Interface mutations in a minibinder against PRTRC system protein C

The starting design is a helical minibinder of 82 residues that lays its first and third helices across a helix of the target, bacterial PRTRC system protein C, and reaches over to an adjacent strand. Its structures, like all effects on binding described here, are computed rather than measured.

Target sequence: MARIFVYDGREHPDPDPSLSVEEVKATFANFFPEVATAEVRTTQRGEDTIHEFVRRVGTKGQGG

Starting design: SEEDVKEIIALLRDIMTRAATKREFIELMKENRFRAIRFLRRQGINISPEEEEPESEEAAERLVMRLLRLIMLHLLRWQRQQ

Computed backbone of the complex, before any changes:
């Protein structure tokens, strides 16, 4: 029924149901530039749809 | 207008990084609502005077969500002009 957007372990409400997931991602990129190229992972939690923006694995200290 | 955009981005980034929960996000947005409303009015977006003074928790949440929506729509438009 509802969409919830997650970044960096924090849940955010859906800013506008008429925006696509990619448009929401683009707005997040204004605040966190790395989100622009983030992967979107979508899951269901009950009646809610969870869209998580996940930073791409690359240069984190886990082994470049 | 570019300075206005930079200012609202810094405000929202600060709120988004300080809020641990959705409730805290709403409270921080409420505390900063006049800055958000001022930004929107400077962009020519109509915000009624009645919306500045929410009378209930539900009205406050509705205001916060409306301000967030309008700001994010404006930022998308601004990005497309750049």
């Amino acid at each position: 029924m509802a969409r919830i957007f997650v970044y960096d372990g924090r849940e955010h409400p859906d800013p506008d149901p008429s925006l696509s997931v990619e448009e929401v991602k683009a707005t997040f990129a204004n605040f966190f530039p790395e989100v622009a190229t983030a992967e979107v992972r979508t899951t269901q939690r009950g009646e809610d749809t969870i869209h998580e923006f996940v930073r791409r694995v690359g240069t984190k200290g886990q082994g470049g | 207008s570019e300075e206005d955009v930079k200012e609202i981005i810094a405000l929202l980034r600060d709120i988004m990084t300080r809020a641990a929960t959705k409730r805290e996000f709403i409270e921080l947005m409420k505390e900063n609502r006049f800055r958000a409303i001022r930004f929107l009015r400077r962009q020519g977006i109509n915000i009624s005077p009645e919306e500045e003074e929410p009378e209930s928790e539900e009205a406050a949440e509705r205001l916060v969500m409306r301000l967030l929506r309008l700001i994010m729509l404006h930022l998308l438009r601004w990005q497309r002009q750049q």

Target Phe31 sits among binder Ile9, Leu12, Arg13 and Met16 from helix 1 and Met72 and Leu75 from helix 3. Along the strand, binder Ala19 makes a backbone hydrogen bond to target Arg10, while Lys22 and Met65 rest against target Pro13. Binder Arg69 and Arg80 form salt bridges with target Asp16 and Glu23, respectively. Each trial mutates the current lead, initially this design, and is ranked against it.

The first trial makes L75Q, and the predicted effect is strongly negative. Binder Leu75 lies against target Phe31, whereas the glutamine variant cannot be placed reliably on the target. A polar amide is probably a poor substitute for hydrocarbon beside this aromatic ring.

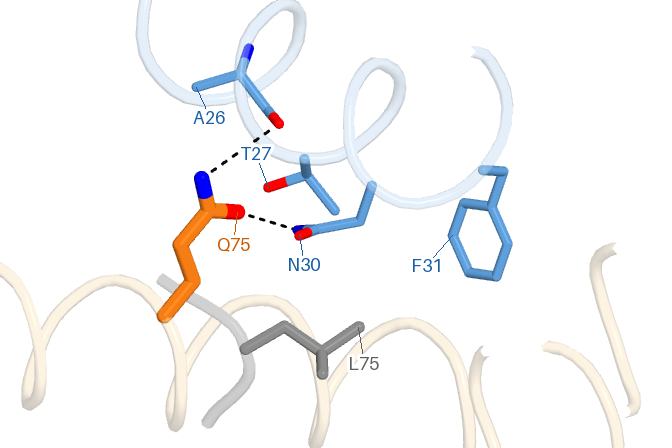
L75Q is shown near target Thr27, Asn30 and Phe31, with the old side chain gray, the new one orange and target residues blue. These views use one predicted model apiece and draw its polar contacts as dashes; the discussion ignores those that don't recur across predictions.

Combining M16E, L68M and L73V ranks far lower. In the current lead, Met16 touches target His12, Phe28, Phe31 and Phe32, while Leu68 and Leu73 cover target Pro15 and Leu19. The variant has no dependable binding mode. Burying a charge among aromatic rings is a plausible cause, although the mutations are not separated.

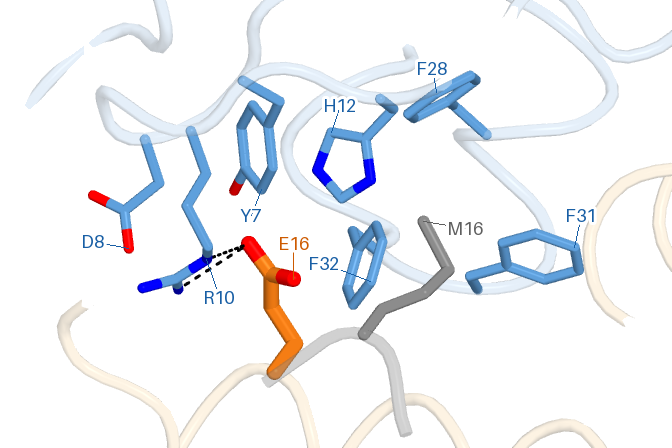
M16E is shown among target residues including His12, Phe28, Phe31 and Phe32.

K22P has a large positive predicted effect and gives a new lead. In helix 2, lysine contacts target Pro13; proline keeps this contact and adds target Glu11, although binder Ala19 loses its hydrogen bond to target Arg10. The compact ring may fit well against the strand or steady the binder's backbone.

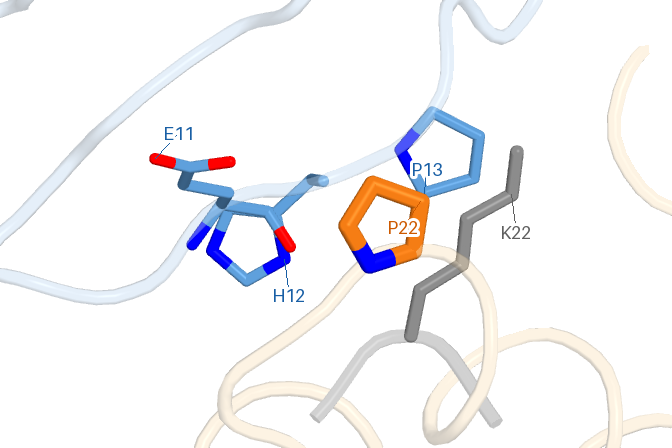
K22P is shown beside target Glu11, His12 and Pro13.

With A19E, the design ranks lower. Both alanine and glutamate at this loop position only graze target Arg10, so the added charge finds no salt bridge. Binder Leu76 also leaves target Leu19, but the local contacts offer little explanation.

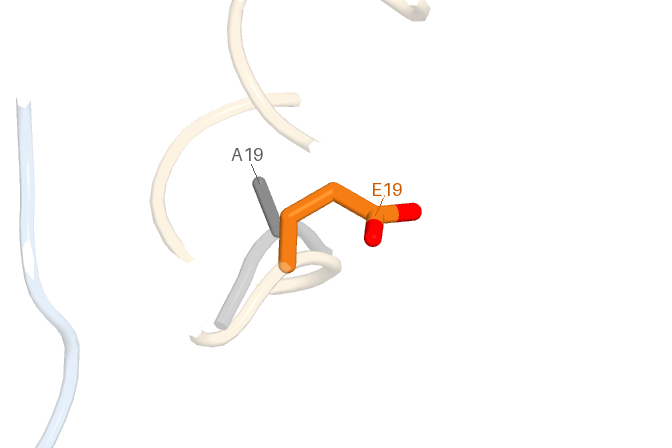
A19E is shown with no target residue near enough to be drawn.

P22H ranks far lower. Histidine retains target Pro13 but gives up target Glu11. The backbone hydrogen bond to target Arg10 passes from binder Thr17 to Ala19, and binder Ile9 and Arg13 lose their packing against target Phe31 and Phe32, respectively. The substitution thus appears to disturb the seating of helix 1.

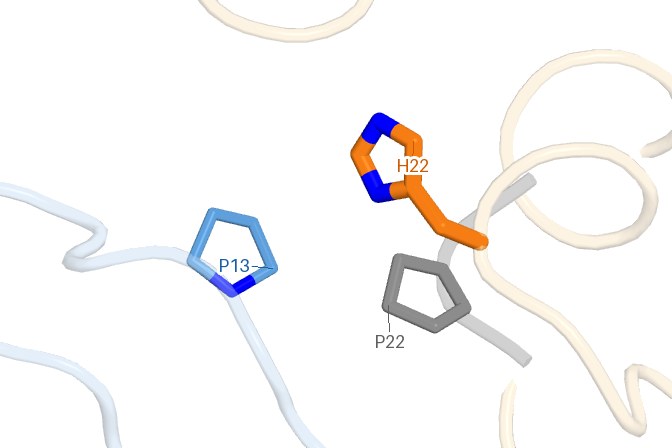
P22H is shown beside target Pro13, with the old binder superposed on the new pose.

For F25W, the predicted effect is negative. This helix 2 residue meets target Pro13 as either phenylalanine or tryptophan. The larger ring gains no new partner, and the contacts leave the decline unexplained.

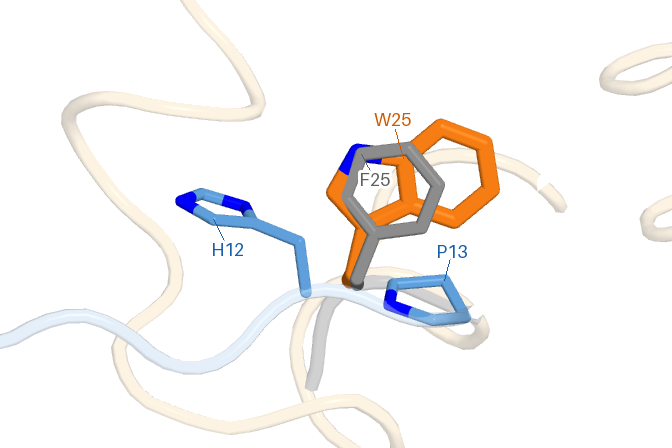
F25W is shown near target His12 and Pro13.

A trial joining L12F, M16E and A20I ranks far lower. It alters the Leu12 contact with target Phe31, the aromatic packing of Met16, and Ala20, whose backbone pairs with that of target Glu11. No trustworthy placement emerges. Since this also happens in the earlier combination containing M16E, suspicion falls on the glutamate, without proof.

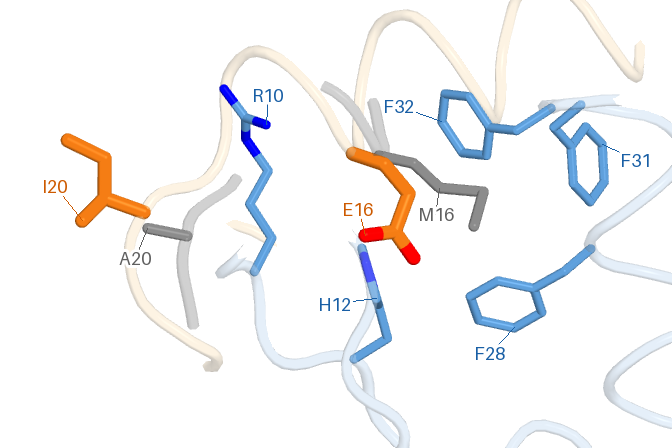
M16E and A20I are shown near target Arg10, His12, Phe28, Phe31 and Phe32, with the variant superposed on the earlier design's pose.

P22E has a negative predicted effect. Glutamate still touches target Pro13, but exchanges proline's packing against target Glu11 for a hydrogen bond between backbones. That bond may not repay the loss of the ring and the placement of an acid near another acid.

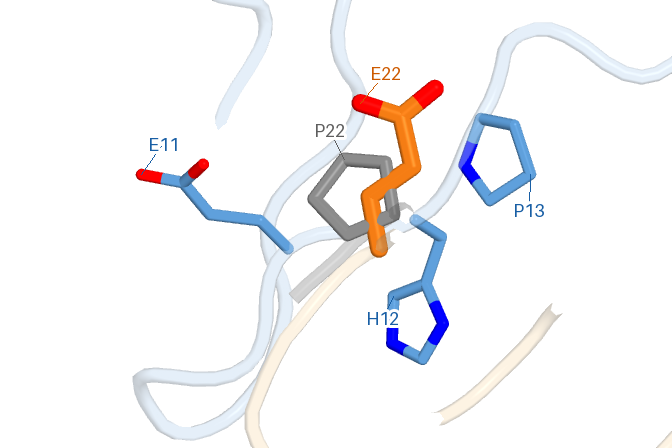
P22E is shown alongside target Glu11, His12 and Pro13.

L68W ranks higher and is carried forward with Pro22. Tryptophan preserves leucine's contact with target Pro15 and adds a hydrogen bond to the backbone of target Pro13. Nearby, binder Arg69 gains target Pro15 and binder Met72 gains target Phe28. The indole seems suited to this site because it combines a broad nonpolar face with a hydrogen bond donor.

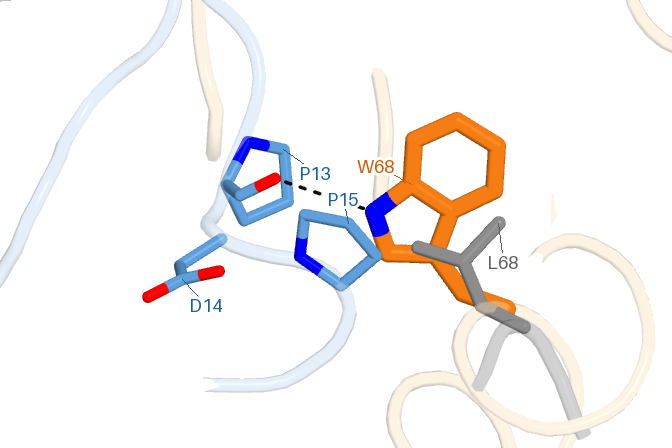
L68W is shown beside target Pro13, Asp14 and Pro15.

Together, E2D, R13K and A19M have a positive predicted effect, and all enter the current lead. Binder position 2 has no persistent target contact before or after. Lys13 lacks arginine's hydrogen bond to the backbone of target Phe31, but lies against that residue as well as target Phe32. Where alanine only skimmed target Arg10, Met19 makes a backbone hydrogen bond to it and packs against both it and target His12. This fuller coverage of the strand could explain the gain, but no single mutation can be credited.

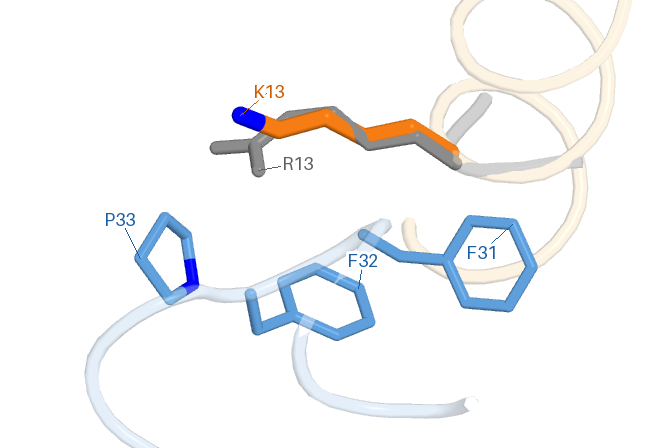
R13K is shown near target Phe31, Phe32 and Pro33.

L75N ranks lower. Leucine's packing against target Phe31 dwindles to a glancing approach to target Asn30 and Phe31, and binder Trp68 trades its hydrogen bond to target Pro13 for simple contact. As with glutamine, a polar side chain appears to cover the phenyl ring poorly.

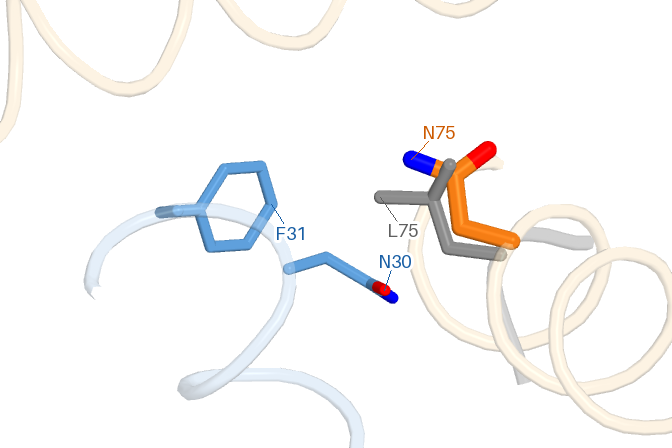
L75N is shown beside target Asn30 and Phe31.

The predicted effect of K13H is roughly neutral, and the lead keeps lysine. Histidine holds target Phe32 but releases target Phe31. Meanwhile, binder Trp68 reaches target Phe28 and Phe31, and binder Gln79 hydrogen bonds to target Asn30, which may offset the loss.

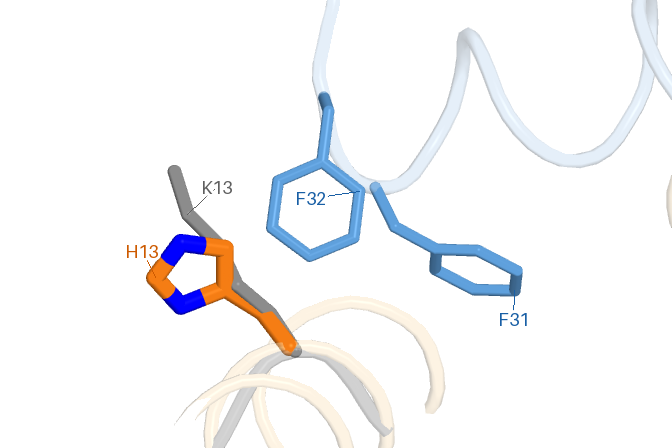
K13H is shown next to target Phe31 and Phe32.

M16F, M19A and A20E in combination rank far lower. Phenylalanine misses the contact that Met16 makes with target Phe28, and Ala19 surrenders methionine's hold on target Arg10 and His12. Binder position 20 keeps its backbone pairing with target Glu11. Binder Thr17 also loses target Phe32, and Trp68 again exchanges its hydrogen bond for packing. Several losses may therefore contribute.

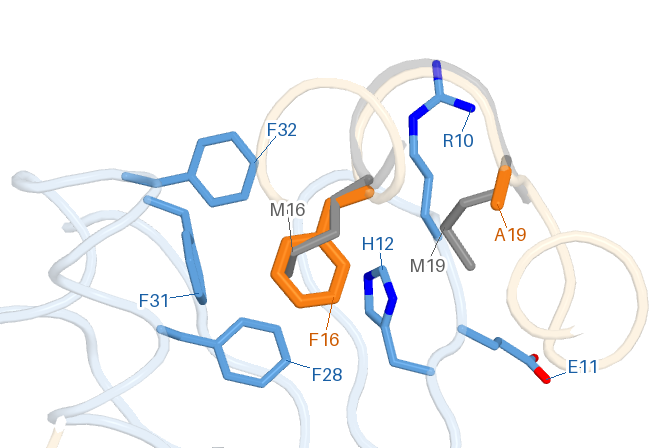
M16F and M19A are shown with target Arg10, Glu11, His12, Phe28, Phe31 and Phe32.

P22R leaves the ranking about unchanged and is not adopted. Arginine only brushes target Glu11 and Pro13, and binder Ala20 loses its backbone bond to target Glu11. New contacts from binder Trp68 to target Phe28 and from Gln79 to target Asn30 may compensate. Given proline's earlier advantage over lysine, this tolerance could reflect the mutations acquired since.

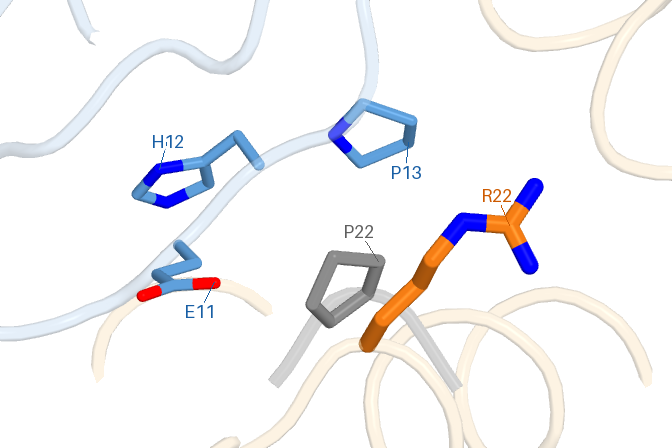
P22R is shown near target Glu11, His12 and Pro13.

P22A ranks about level with the current lead, which retains proline. Alanine touches target Pro13 and replaces packing against target Glu11 with a backbone hydrogen bond, while binder Trp68 gains target Phe28. The ring is apparently dispensable in this background. Glutamate made the same local contacts yet ranked lower, so these contacts alone do not explain the position's preferences.

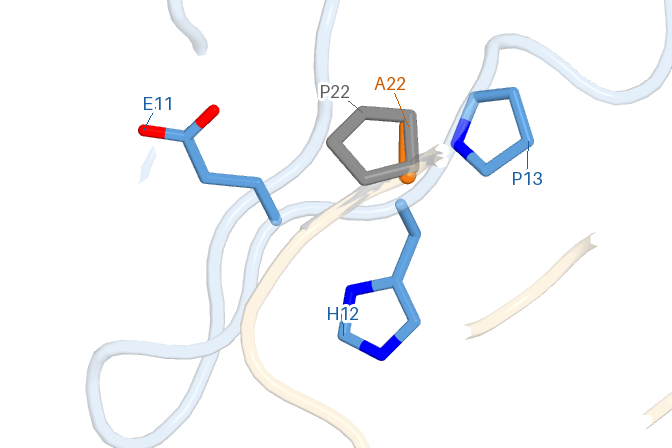
P22A is shown with target Glu11, His12 and Pro13.

M72Y has essentially no predicted effect, and methionine stays. Tyrosine keeps target Pro15, Thr27 and Phe31, adds target Leu19 and Val24, and hydrogen bonds to the target backbone at Val24 and Phe28. However, packing against target Phe28 disappears, as does the contact of binder Leu76 with target Thr27. These losses, or the cost of burying a hydroxyl, may cancel the gains.

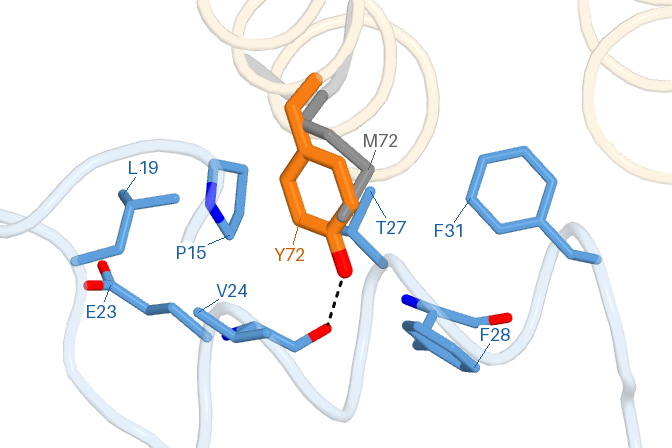
M72Y is shown among target Pro15, Leu19, Val24, Thr27, Phe28 and Phe31.

With M16L, the predicted effect is negative. Leucine maintains contact with target His12, Phe31 and Phe32 but not Phe28, which binder Trp68 now touches. Phenylalanine at this position missed the same residue, suggesting that methionine's long, unbranched chain reaches where branched or ring-bearing side chains do not.

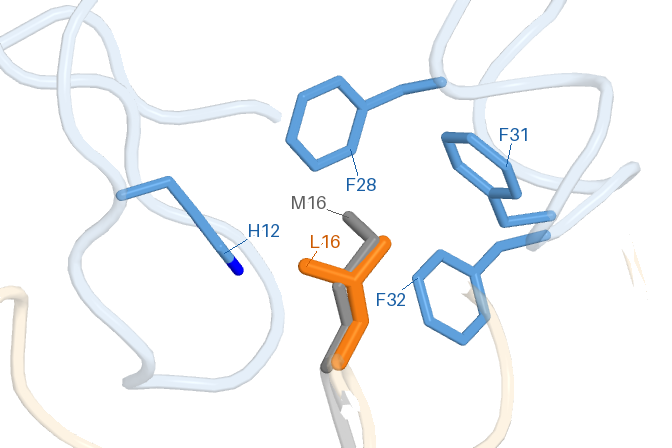
M16L is shown amid target His12, Phe28, Phe31 and Phe32.

The combination of P22D, L76F and R80L ranks far lower. Asp22 replaces proline's strand packing with a negative charge close to target Glu11, and the backbone bond from binder Ala20 is lost. Binder position 76 keeps target Glu23 but shifts from target Thr27 to Leu19, while Leu80 abandons the salt bridge to target Glu23. Poorer electrostatics at both sites is a reasonable, though unisolated, explanation.

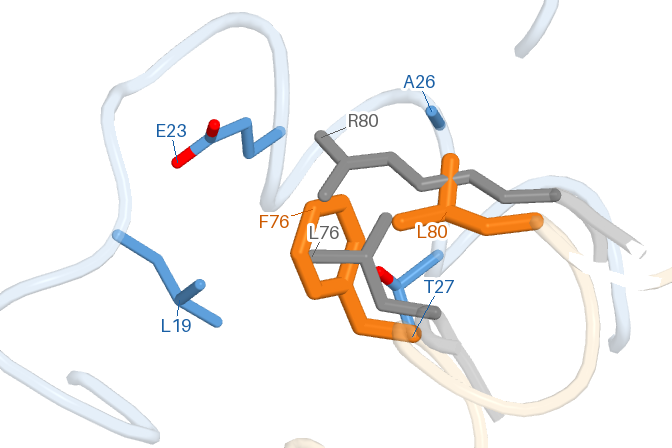
L76F and R80L are shown near target Leu19, Glu23, Ala26 and Thr27.

For K13M, M19F and M65I together, the predicted effect is strongly negative. Binder Met13 loses target Phe32, whereas Phe19 preserves methionine's contacts and adds target Glu11. Binder Ile65 and Pro22 both lose target Pro13, and Ile9 leaves target Asn30. Reduced coverage of target Pro13 and Phe32 may be responsible, but the individual contributions are unknown.

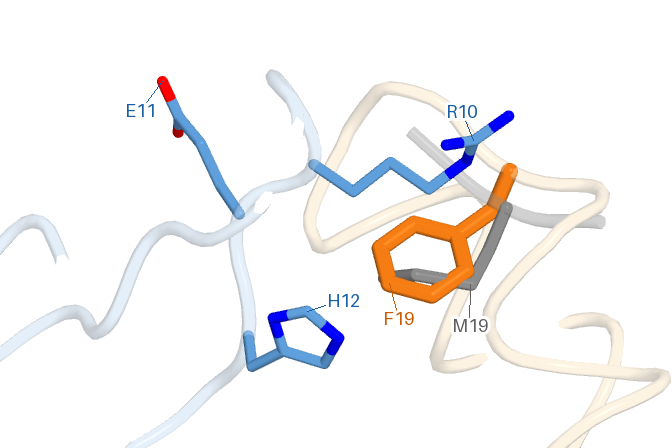
M19F is shown beside target Arg10, Glu11 and His12.

The best design overall carries E2D, R13K, A19M, K22P and L68W. It ranks far higher than the starting design, and its interface is predicted with confidence.

Final design: SDEDVKEIIALLKDIMTRMATPREFIELMKENRFRAIRFLRRQGINISPEEEEPESEEAAERLVMRLWRLIMLHLLRWQRQQ

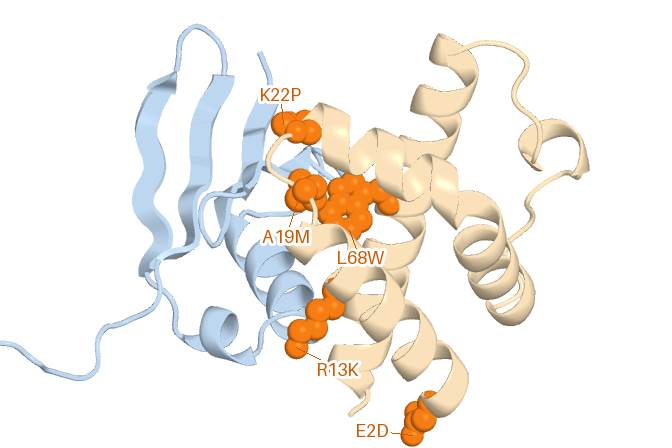
The final complex is shown with the target pale blue, the binder pale orange and the side chains that differ from the start as orange spheres.

The predictions favor a binder that surrounds target Phe31 and its aromatic neighbors with nonpolar side chains. Binder Ile9, Leu12, Met16, Met72 and Leu75 form this core, with methionine preferred at 16 and leucine at 75, while tyrosine is tolerated at 72 and histidine at nearby 13. Tryptophan at binder position 68 is favored for covering target Pro15 while bonding to the backbone of target Pro13. Along the strand, the preferred arrangement has binder Met19, Phe25, Met65 and Pro22, although alanine or arginine can replace that proline once the other mutations are present.

The predictions disfavor polar amides at binder position 75, leucine at 16, tryptophan at 25, histidine or lysine at 22, and glutamate at 19 or 22. Less directly, the combined mutations argue against burying an acid at binder position 16, uncovering target Pro13, or removing the salt bridge between binder Arg80 and target Glu23.